Biochemist: A phenylalanine sits in a loop of the target, a DUF4252 domain-containing protein from Bacteroidales, and a 64-residue minibinder gathers around it.

The target sequence is: MKQIVLLLCLCIAGIANAGNKSKKTDINAITFYGVNFSLAKVYAADETANKFKMAFTGINELFQKEPNKYDVAKAFKIKNTTTSLSETIAQIAQIDDAKLFIESDNYVLTHEEIASFIRKFNTGSDRGYGAILIAGLLNKSKNRATYTVVIFNIDTKEIVSQQQITSKARGFGLRNFWAGSVHATLKQIKNL

The starting binder is: DDDDESEDDIGLSDWATIRELAEIYASLSPEERDAYAAALRIFLKESGMLAYFRAFQRKAKELQ

Modelled complex:
């Protein structure tokens, strides 16, 4: 009986994966909204909230300053990409300093929290499909950060895919260190 | 997880920092160089950045 249940679970997982693959072929263009740190929590770091907020804005600026390294089209495998950072940068500026730091490393964004974020995210007059990285836990004790990579329908706010990736941070200085985890995440985005 | 990435992933501002570290190294006496490199290696190893230490060593060798 236990072996039969295990085999059935594996079959169900296989069917679900096949269904997700069929949706990936329908997206030929995206608007990339950057790396949004408005829900981020920092564990075991000793820099100030202001330095983190400056670093978060600086990380987003790297998509324009170093586009060959932070290559959105390559990461999502979609050649027609547009980058629109202004709403993400505005939300970073509004991060509450008192709530940025967390006393434990167990912070995880749920699918429901991601969906709520997407429904409220201001896309202005944009249409089509959007992509965004939503930062969760920045864990300095492990030198890792977790991002939820979301592709969504801008017009309906329906999530097309979401995948949660934990990546190693590295680099000199606060911005580059956490930007390293963003770069590593971009390299691990799974096919739509 | 601790697999070192290639130097191709090192960004422009990090390369500038590596060059500065190598220039400081080159300015030191022979006795001081060993202590400097050992301390830098420990720091970079603890941060998971041994590829950056190797890049430093190559740059430092070029300056000699």
């Amino acid at each position: 009986m236990k072996q039969i249940v295990l085999l059935l679970c594996l079959c169900i997982a296989g069917i679900a994966n096949a269904g997700n693959k069929s949706k990936k072929t329908d997206i030929n263009a995206i608007t990339f909204y950057g790396v949004n740190f408005s829900l981020a929590k920092v564990y075991a770091a000793d820099e100030t909230a202001n330095k983190f907020k400056m670093a978060f804005t600086g990380i987003n600026e790297l998509f324009q300053k170093e586009p060959n390294k932070y290559d959105v089209a390559k990461a999502f495998k979609i050649k027609n990409t547009t980058t629109s950072l202004s709403e993400t940068i505005a939300q970073i500026a509004q991060i509450d300093d008192a709530k940025l730091f967390i006393e434990s490393d167990n912070y995880v964004l749920t699918h429901e929290e991601i969906a709520s974020f997407i429904r409220k995210f201001n896309t202005g007059s944009d249409r089509g499909y959007g992509a965004i990285l939503i930062a969760g836990l920045l864990n300095k004790s492990k030198n890792r950060a977790t991002y939820t990579v979301v592709i969504f329908n801008i017009d309906t706010k329906e999530i097309v895919s979401q995948q949660q990736i934990t990546s190693k941070a590295r680099g000199f200085g606060l911005r580059n260190f956490w930007a390293g985890s963003v770069h590593a995440t971009l390299k691990q985005i799974k096919n739509l | 997880d601790d697999d070192d990435e290639s130097e191709d992933d090192i960004g422009l501002s990090d390369w500038a920092t590596i060059r500065e570290l190598a220039e400081i190294y080159a300015s030191l006496s022979p006795e001081e160089r060993d202590a400097y490199a050992a301390a830098l290696r420990i720091f970079l190893k603890e941060s998971g950045m041994l590829a950056y230490f190797r890049a430093f060593q190559r740059k430092a060798k070029e300056l000699q």

Structural biologist: That is F172, which meets side chains from all three binder helices. Every structure and binding outcome here comes from computation, not measurement. Each substitution is made in the running best binder, and residues numbered above 64 belong to the target.

Biochemist: The first round is I10->Q, at a loop residue that only grazes K69 and R170.

Structural biologist: Predicted affinity decreases sharply, and the variant cannot be placed reliably. Such light contacts don't explain the loss.

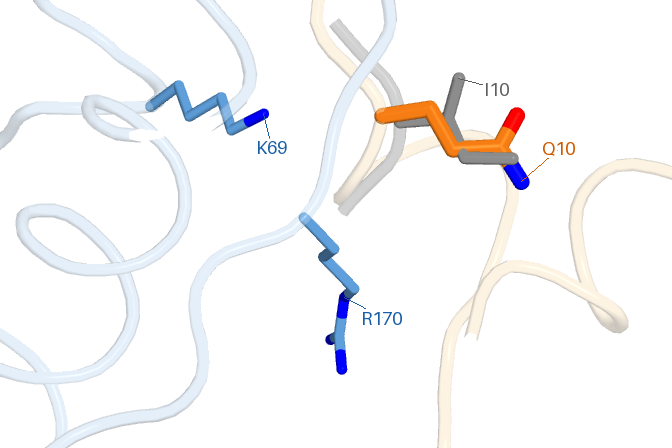
I10->Q near target K69 and R170, with the old side chain gray, the new one orange and target residues blue. Throughout, dashed lines are the polar contacts of just the one model drawn; the text follows the consensus of the predictions, so the two can differ.

Biochemist: What about M49->Q? This helix 3 methionine rests against R170, G171 and F172.

Structural biologist: That is computed to be unfavorable, leaving the binding mode uncertain. Glutamine is similar in length, but its polar amide probably suits this packing less well.

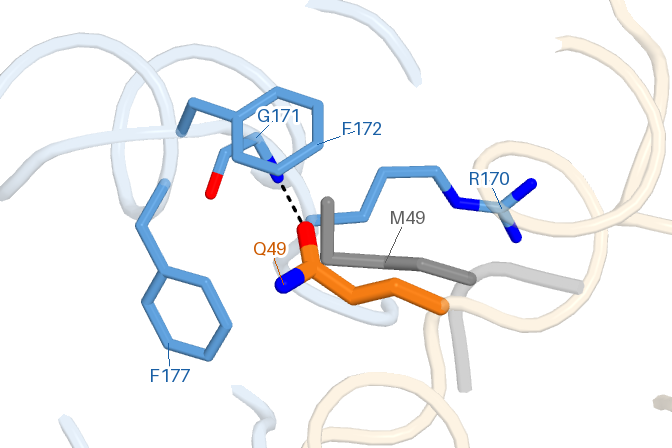
M49->Q beside target R170, G171, F172 and F177.

Biochemist: D14 in helix 1 lies against G171, F172 and N176, hydrogen bonding to N176 and the F172 backbone. How does D14->M fare?

Structural biologist: It brings a large predicted loss, with no dependable pose. Methionine presumably cannot replace those hydrogen bonds.

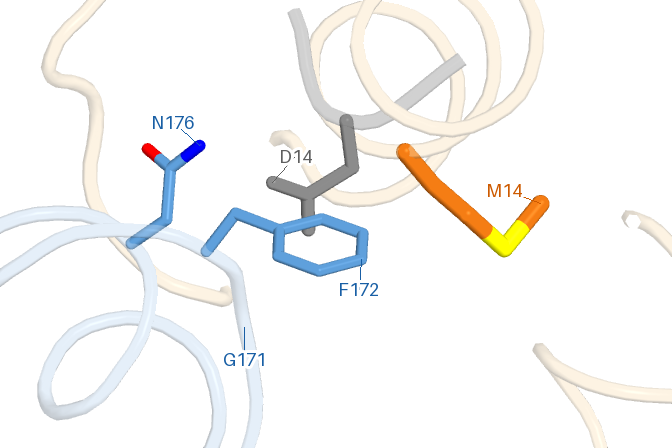
D14->M laid onto the earlier design's pose, with target G171, F172 and N176.

Biochemist: Next is E5->N, where the loop glutamate touches R170 and forms a salt bridge with it.

Structural biologist: Predicted affinity is essentially unchanged, so the starting design stays. N5 still touches R170 without the salt bridge, while L12 and S13 gain backbone hydrogen bonds to E66, perhaps compensating.

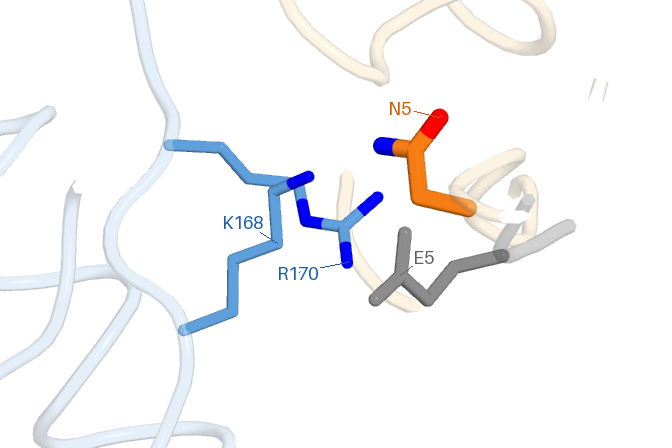
E5->N near target K168 and R170.

Biochemist: And S47->N? The serine, in helix 2, just brushes N143 and A169.

Structural biologist: This is predicted to stabilize the complex greatly and becomes the running best. N47 itself only skims K168 and R170. Elsewhere, the D3 backbone bonds to R170 and L12 engages E66, although D14 loses contact with F172. The benefit may be indirect, through how the binder settles.

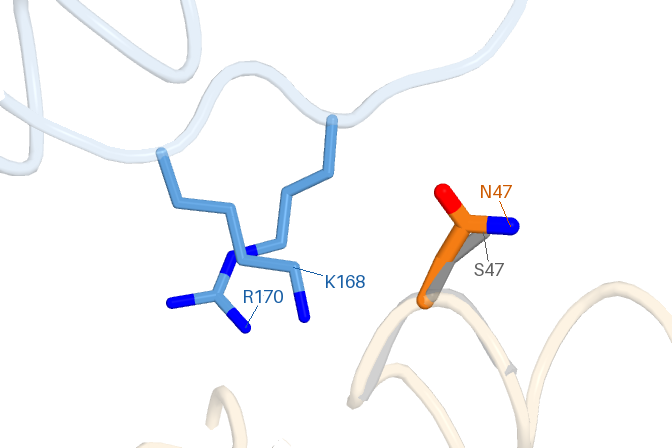
S47->N with the old binder laid onto the new pose, near target K168 and R170.

Biochemist: Y52 in helix 3 now hydrogen bonds to K69 and leans on F172. What does Y52->W do?

Structural biologist: It is predicted to be severely damaging. W52 meets R170 and F172, but the K69 bond goes, as do the backbone bonds from D3 to R170 and S13 to E66. The larger ring may unsettle this particular arrangement.

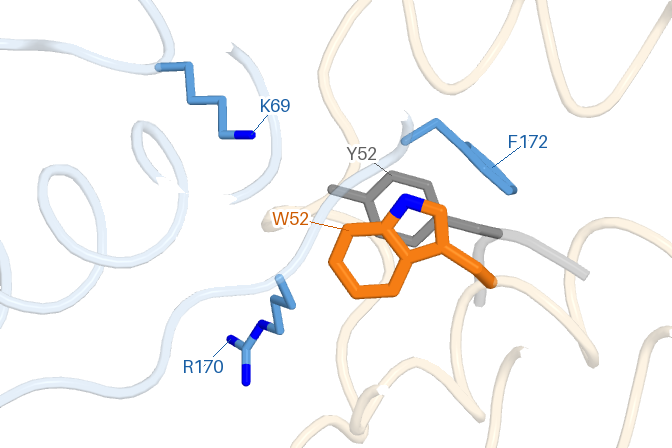
Y52->W with target K69, R170 and F172.

Biochemist: Then comes L12->P in helix 1. The leucine contacts E66 and bonds to it through the backbone.

Structural biologist: Predicted affinity increases, and P12 joins N47 in the running best. It still rests against E66, without the hydrogen bond. Proline often suits the start of a helix, so it may hold this segment in a shape that fits the target.

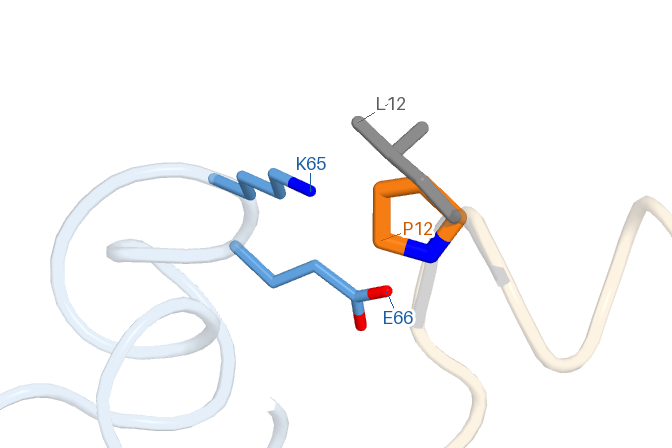
L12->P beside target K65 and E66.

Biochemist: How about G48->S, in the loop between helices 2 and 3? The glycine has only faint contact with K168 and R170.

Structural biologist: The result is a predicted loss, even though the S48 backbone hydrogen bonds to R170. The contacts don't account for it, but the turn may need backbone angles that glycine adopts more easily.

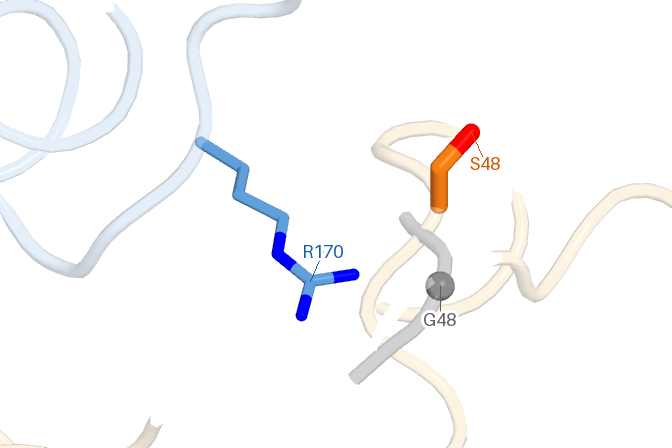
G48->S next to target R170.

Biochemist: In the running best, the N47 backbone now bonds to R170. What happens with N47->K?

Structural biologist: It is computed to be strongly unfavorable. That bond disappears, along with a salt bridge between D14 and K69. K47 lands near K140, so repulsion between positive charges is a likely contributor.

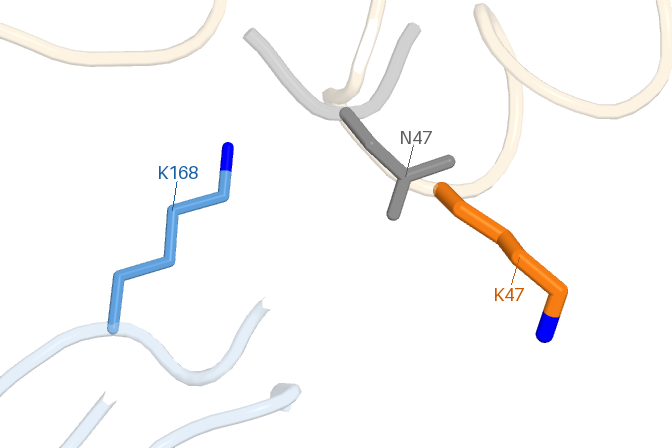
N47->K near target K168.

Biochemist: Consider D9->S. This loop aspartate lies against H183, pairs with K187 and makes a backbone hydrogen bond to K69.

Structural biologist: Predicted affinity falls steeply. Serine keeps only the backbone bond, which suggests that the acidic side chain matters on this basic surface.

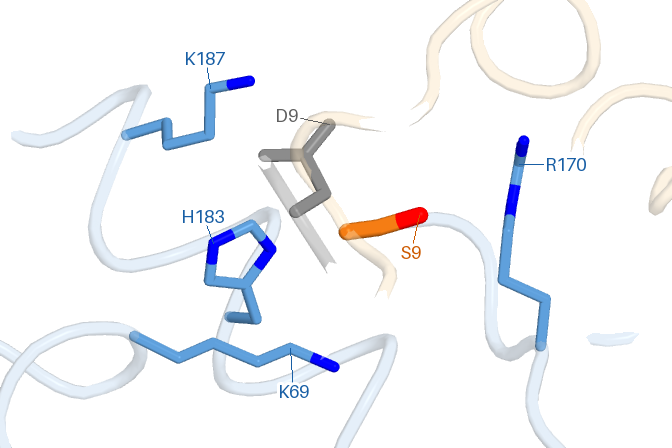
D9->S among target K69, R170, H183 and K187.

Biochemist: And D14->L? Here the aspartate pairs with K69 and bonds to N176, while sitting close to the similarly charged E66.

Structural biologist: Leucine is predicted to destabilize the complex badly, and no trustworthy pose emerges. As with methionine, losing the polar partnerships seems to outweigh any relief from E66.

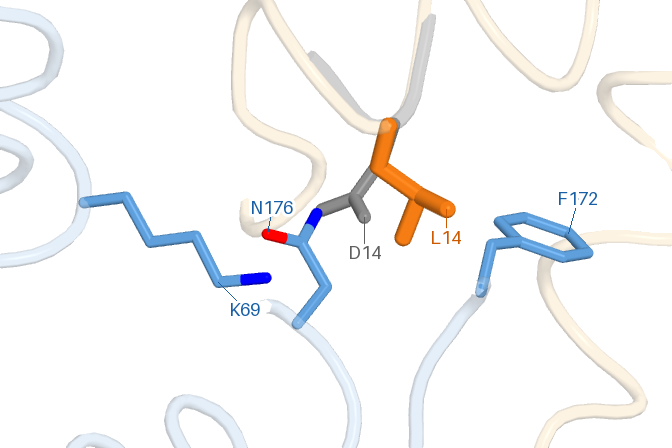
D14->L laid onto the earlier design's pose, with target K69, F172 and N176.

Biochemist: I18 in helix 1 presses against F172. What follows from I18->A?

Structural biologist: Predicted affinity decreases. Alanine makes no lasting contact with the target, probably because it is too short to reach the ring.

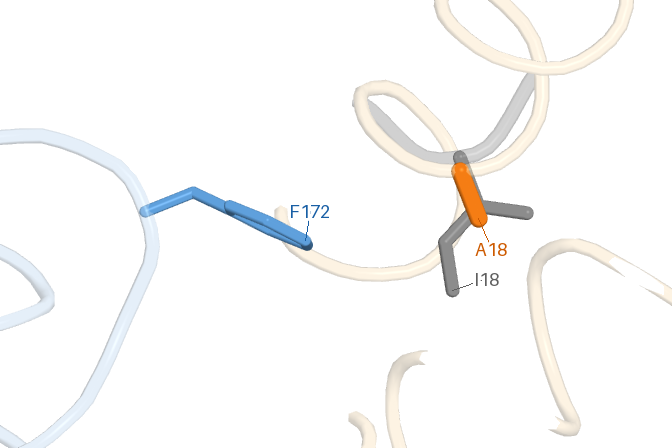
I18->A beside target F172.

Biochemist: A turn further along, L21 also touches F172. What about L21->P?

Structural biologist: The predicted loss is large, and the binder's placement becomes uncertain. Proline this far into a helix probably distorts it, besides removing leucine's hydrophobic contact.

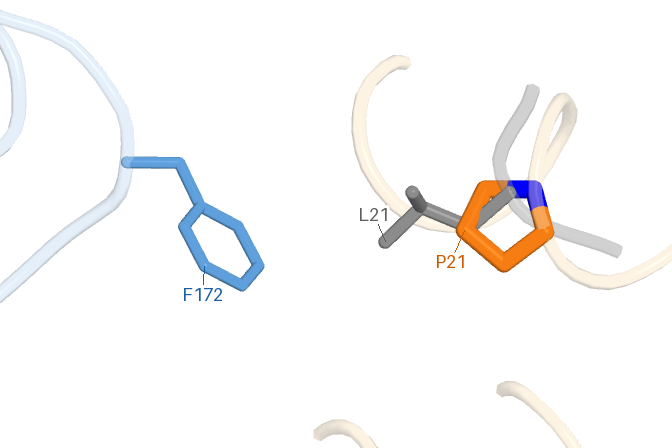
L21->P beside target F172.

Biochemist: Now S13->L, also in helix 1. The serine hydrogen bonds to E66, R175 and N176, and its backbone bonds to E66 too.

Structural biologist: That is predicted to be highly damaging. Leucine only grazes those residues, the binder shifts, and D14 loses its salt bridge to K69. A small hydroxyl group appears to fit this polar spot far better than a bulky hydrocarbon.

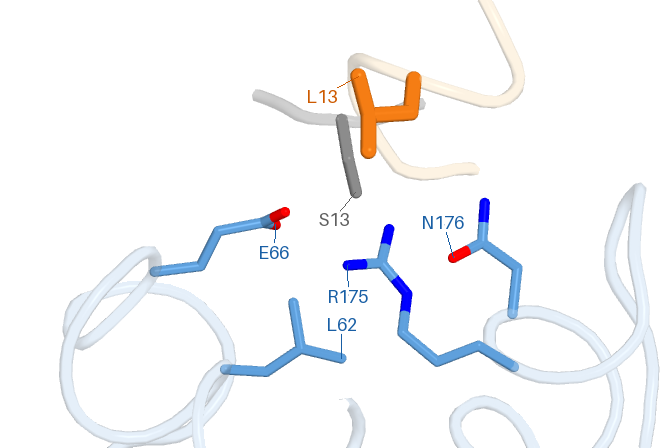
S13->L with target L62, E66, R175 and N176.

Biochemist: E5 still lies against R170 and forms its salt bridge. How does E5->G turn out?

Structural biologist: It gives a predicted gain and enters the running best. G5 hardly meets R170, but D9 now pairs with that arginine and hydrogen bonds to H183. Asparagine also gave up the salt bridge, with no gain in the starting design, so glycine's small size or flexibility may be what lets D9 move in.

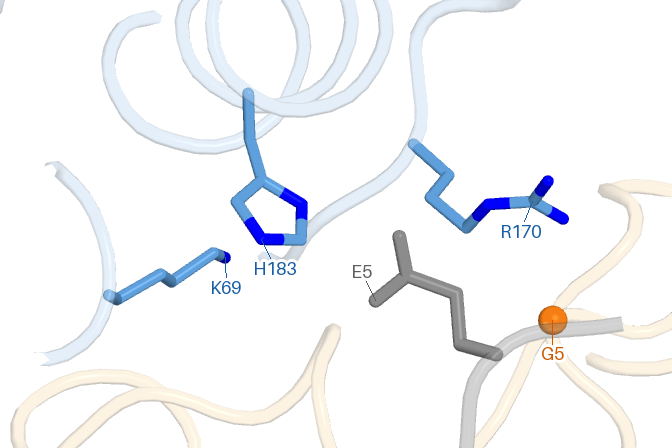
E5->G with target K69, R170 and H183.

Biochemist: What does Y52->W do in this background, where the tyrosine contacts R170 and F172?

Structural biologist: This time it is predicted to be tolerated, with no real change, so Y52 stays. Tryptophan keeps the same partners, although D14 loses contact with F172. The tyrosine has no K69 bond to lose here, which may explain the different outcome.

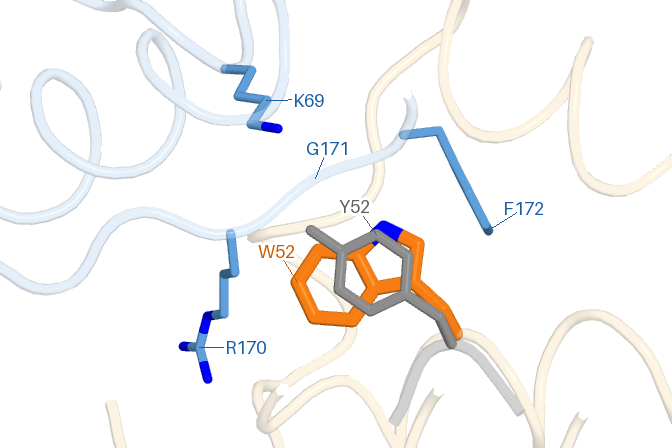
Y52->W with target K69, R170, G171 and F172.

Biochemist: And F43->W, at a helix 2 position with no persistent target contact?

Structural biologist: Predicted affinity stays about level, and F43 is retained. The larger W43 reaches F172, but extra contact with that ring evidently need not bring a benefit.

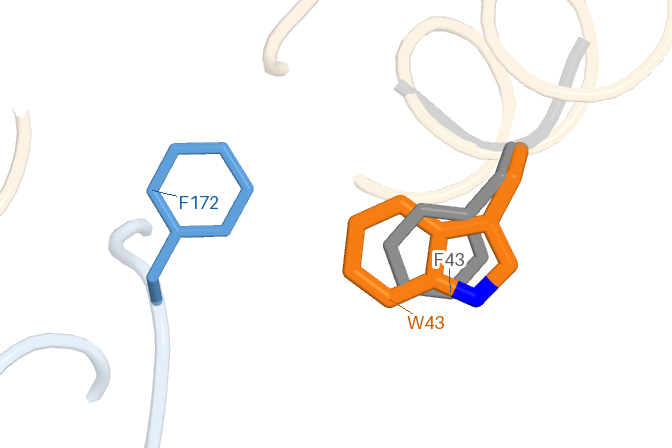
F43->W near target F172.

Biochemist: Which design is best overall?

Structural biologist: The one carrying S47->N, L12->P and E5->G. Its predicted affinity is far above the starting design's, and its interface is modelled with confidence.

Its sequence is: DDDDGSEDDIGPSDWATIRELAEIYASLSPEERDAYAAALRIFLKENGMLAYFRAFQRKAKELQ

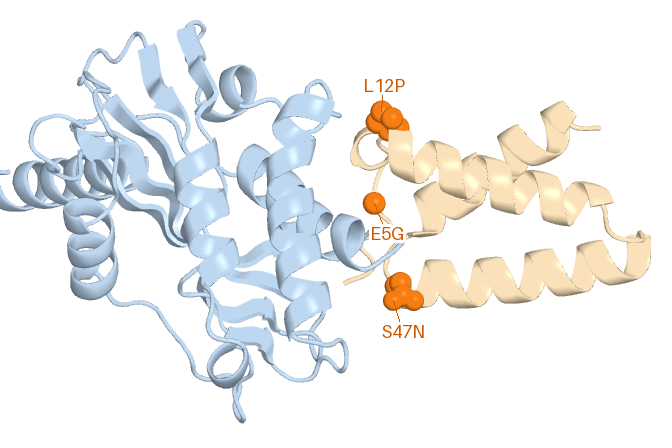
The whole final complex, with the target pale blue, the binder pale orange and the side chains that differ from the start as orange spheres.

Biochemist: So what does this target want from a binder?

Structural biologist: The predictions favor a largely hydrophobic cradle for F172, formed by binder T17, I18, L21, L44, M49 and Y52. Shrinking I18, making M49 polar or putting proline at 21 is computed to be unfavorable, and tryptophan at 43 or 52 offers no predicted gain.

Beside the cradle, they favor short polar side chains: serine at 13 for E66, R175 and N176, and aspartate at 14 for K69, N176 and the F172 backbone. Hydrophobic replacements at either position bring large predicted losses.

The target's basic residues are met by aspartates, with D3 and D9 at R170 and D8 at K187. D9 is worth keeping acidic, and lysine is best avoided at 47, near K140. Finally, the predictions favor several residues that may act mainly through the binder's shape: glycine at 5 and 48, isoleucine at 10, proline at 12 and asparagine at 47.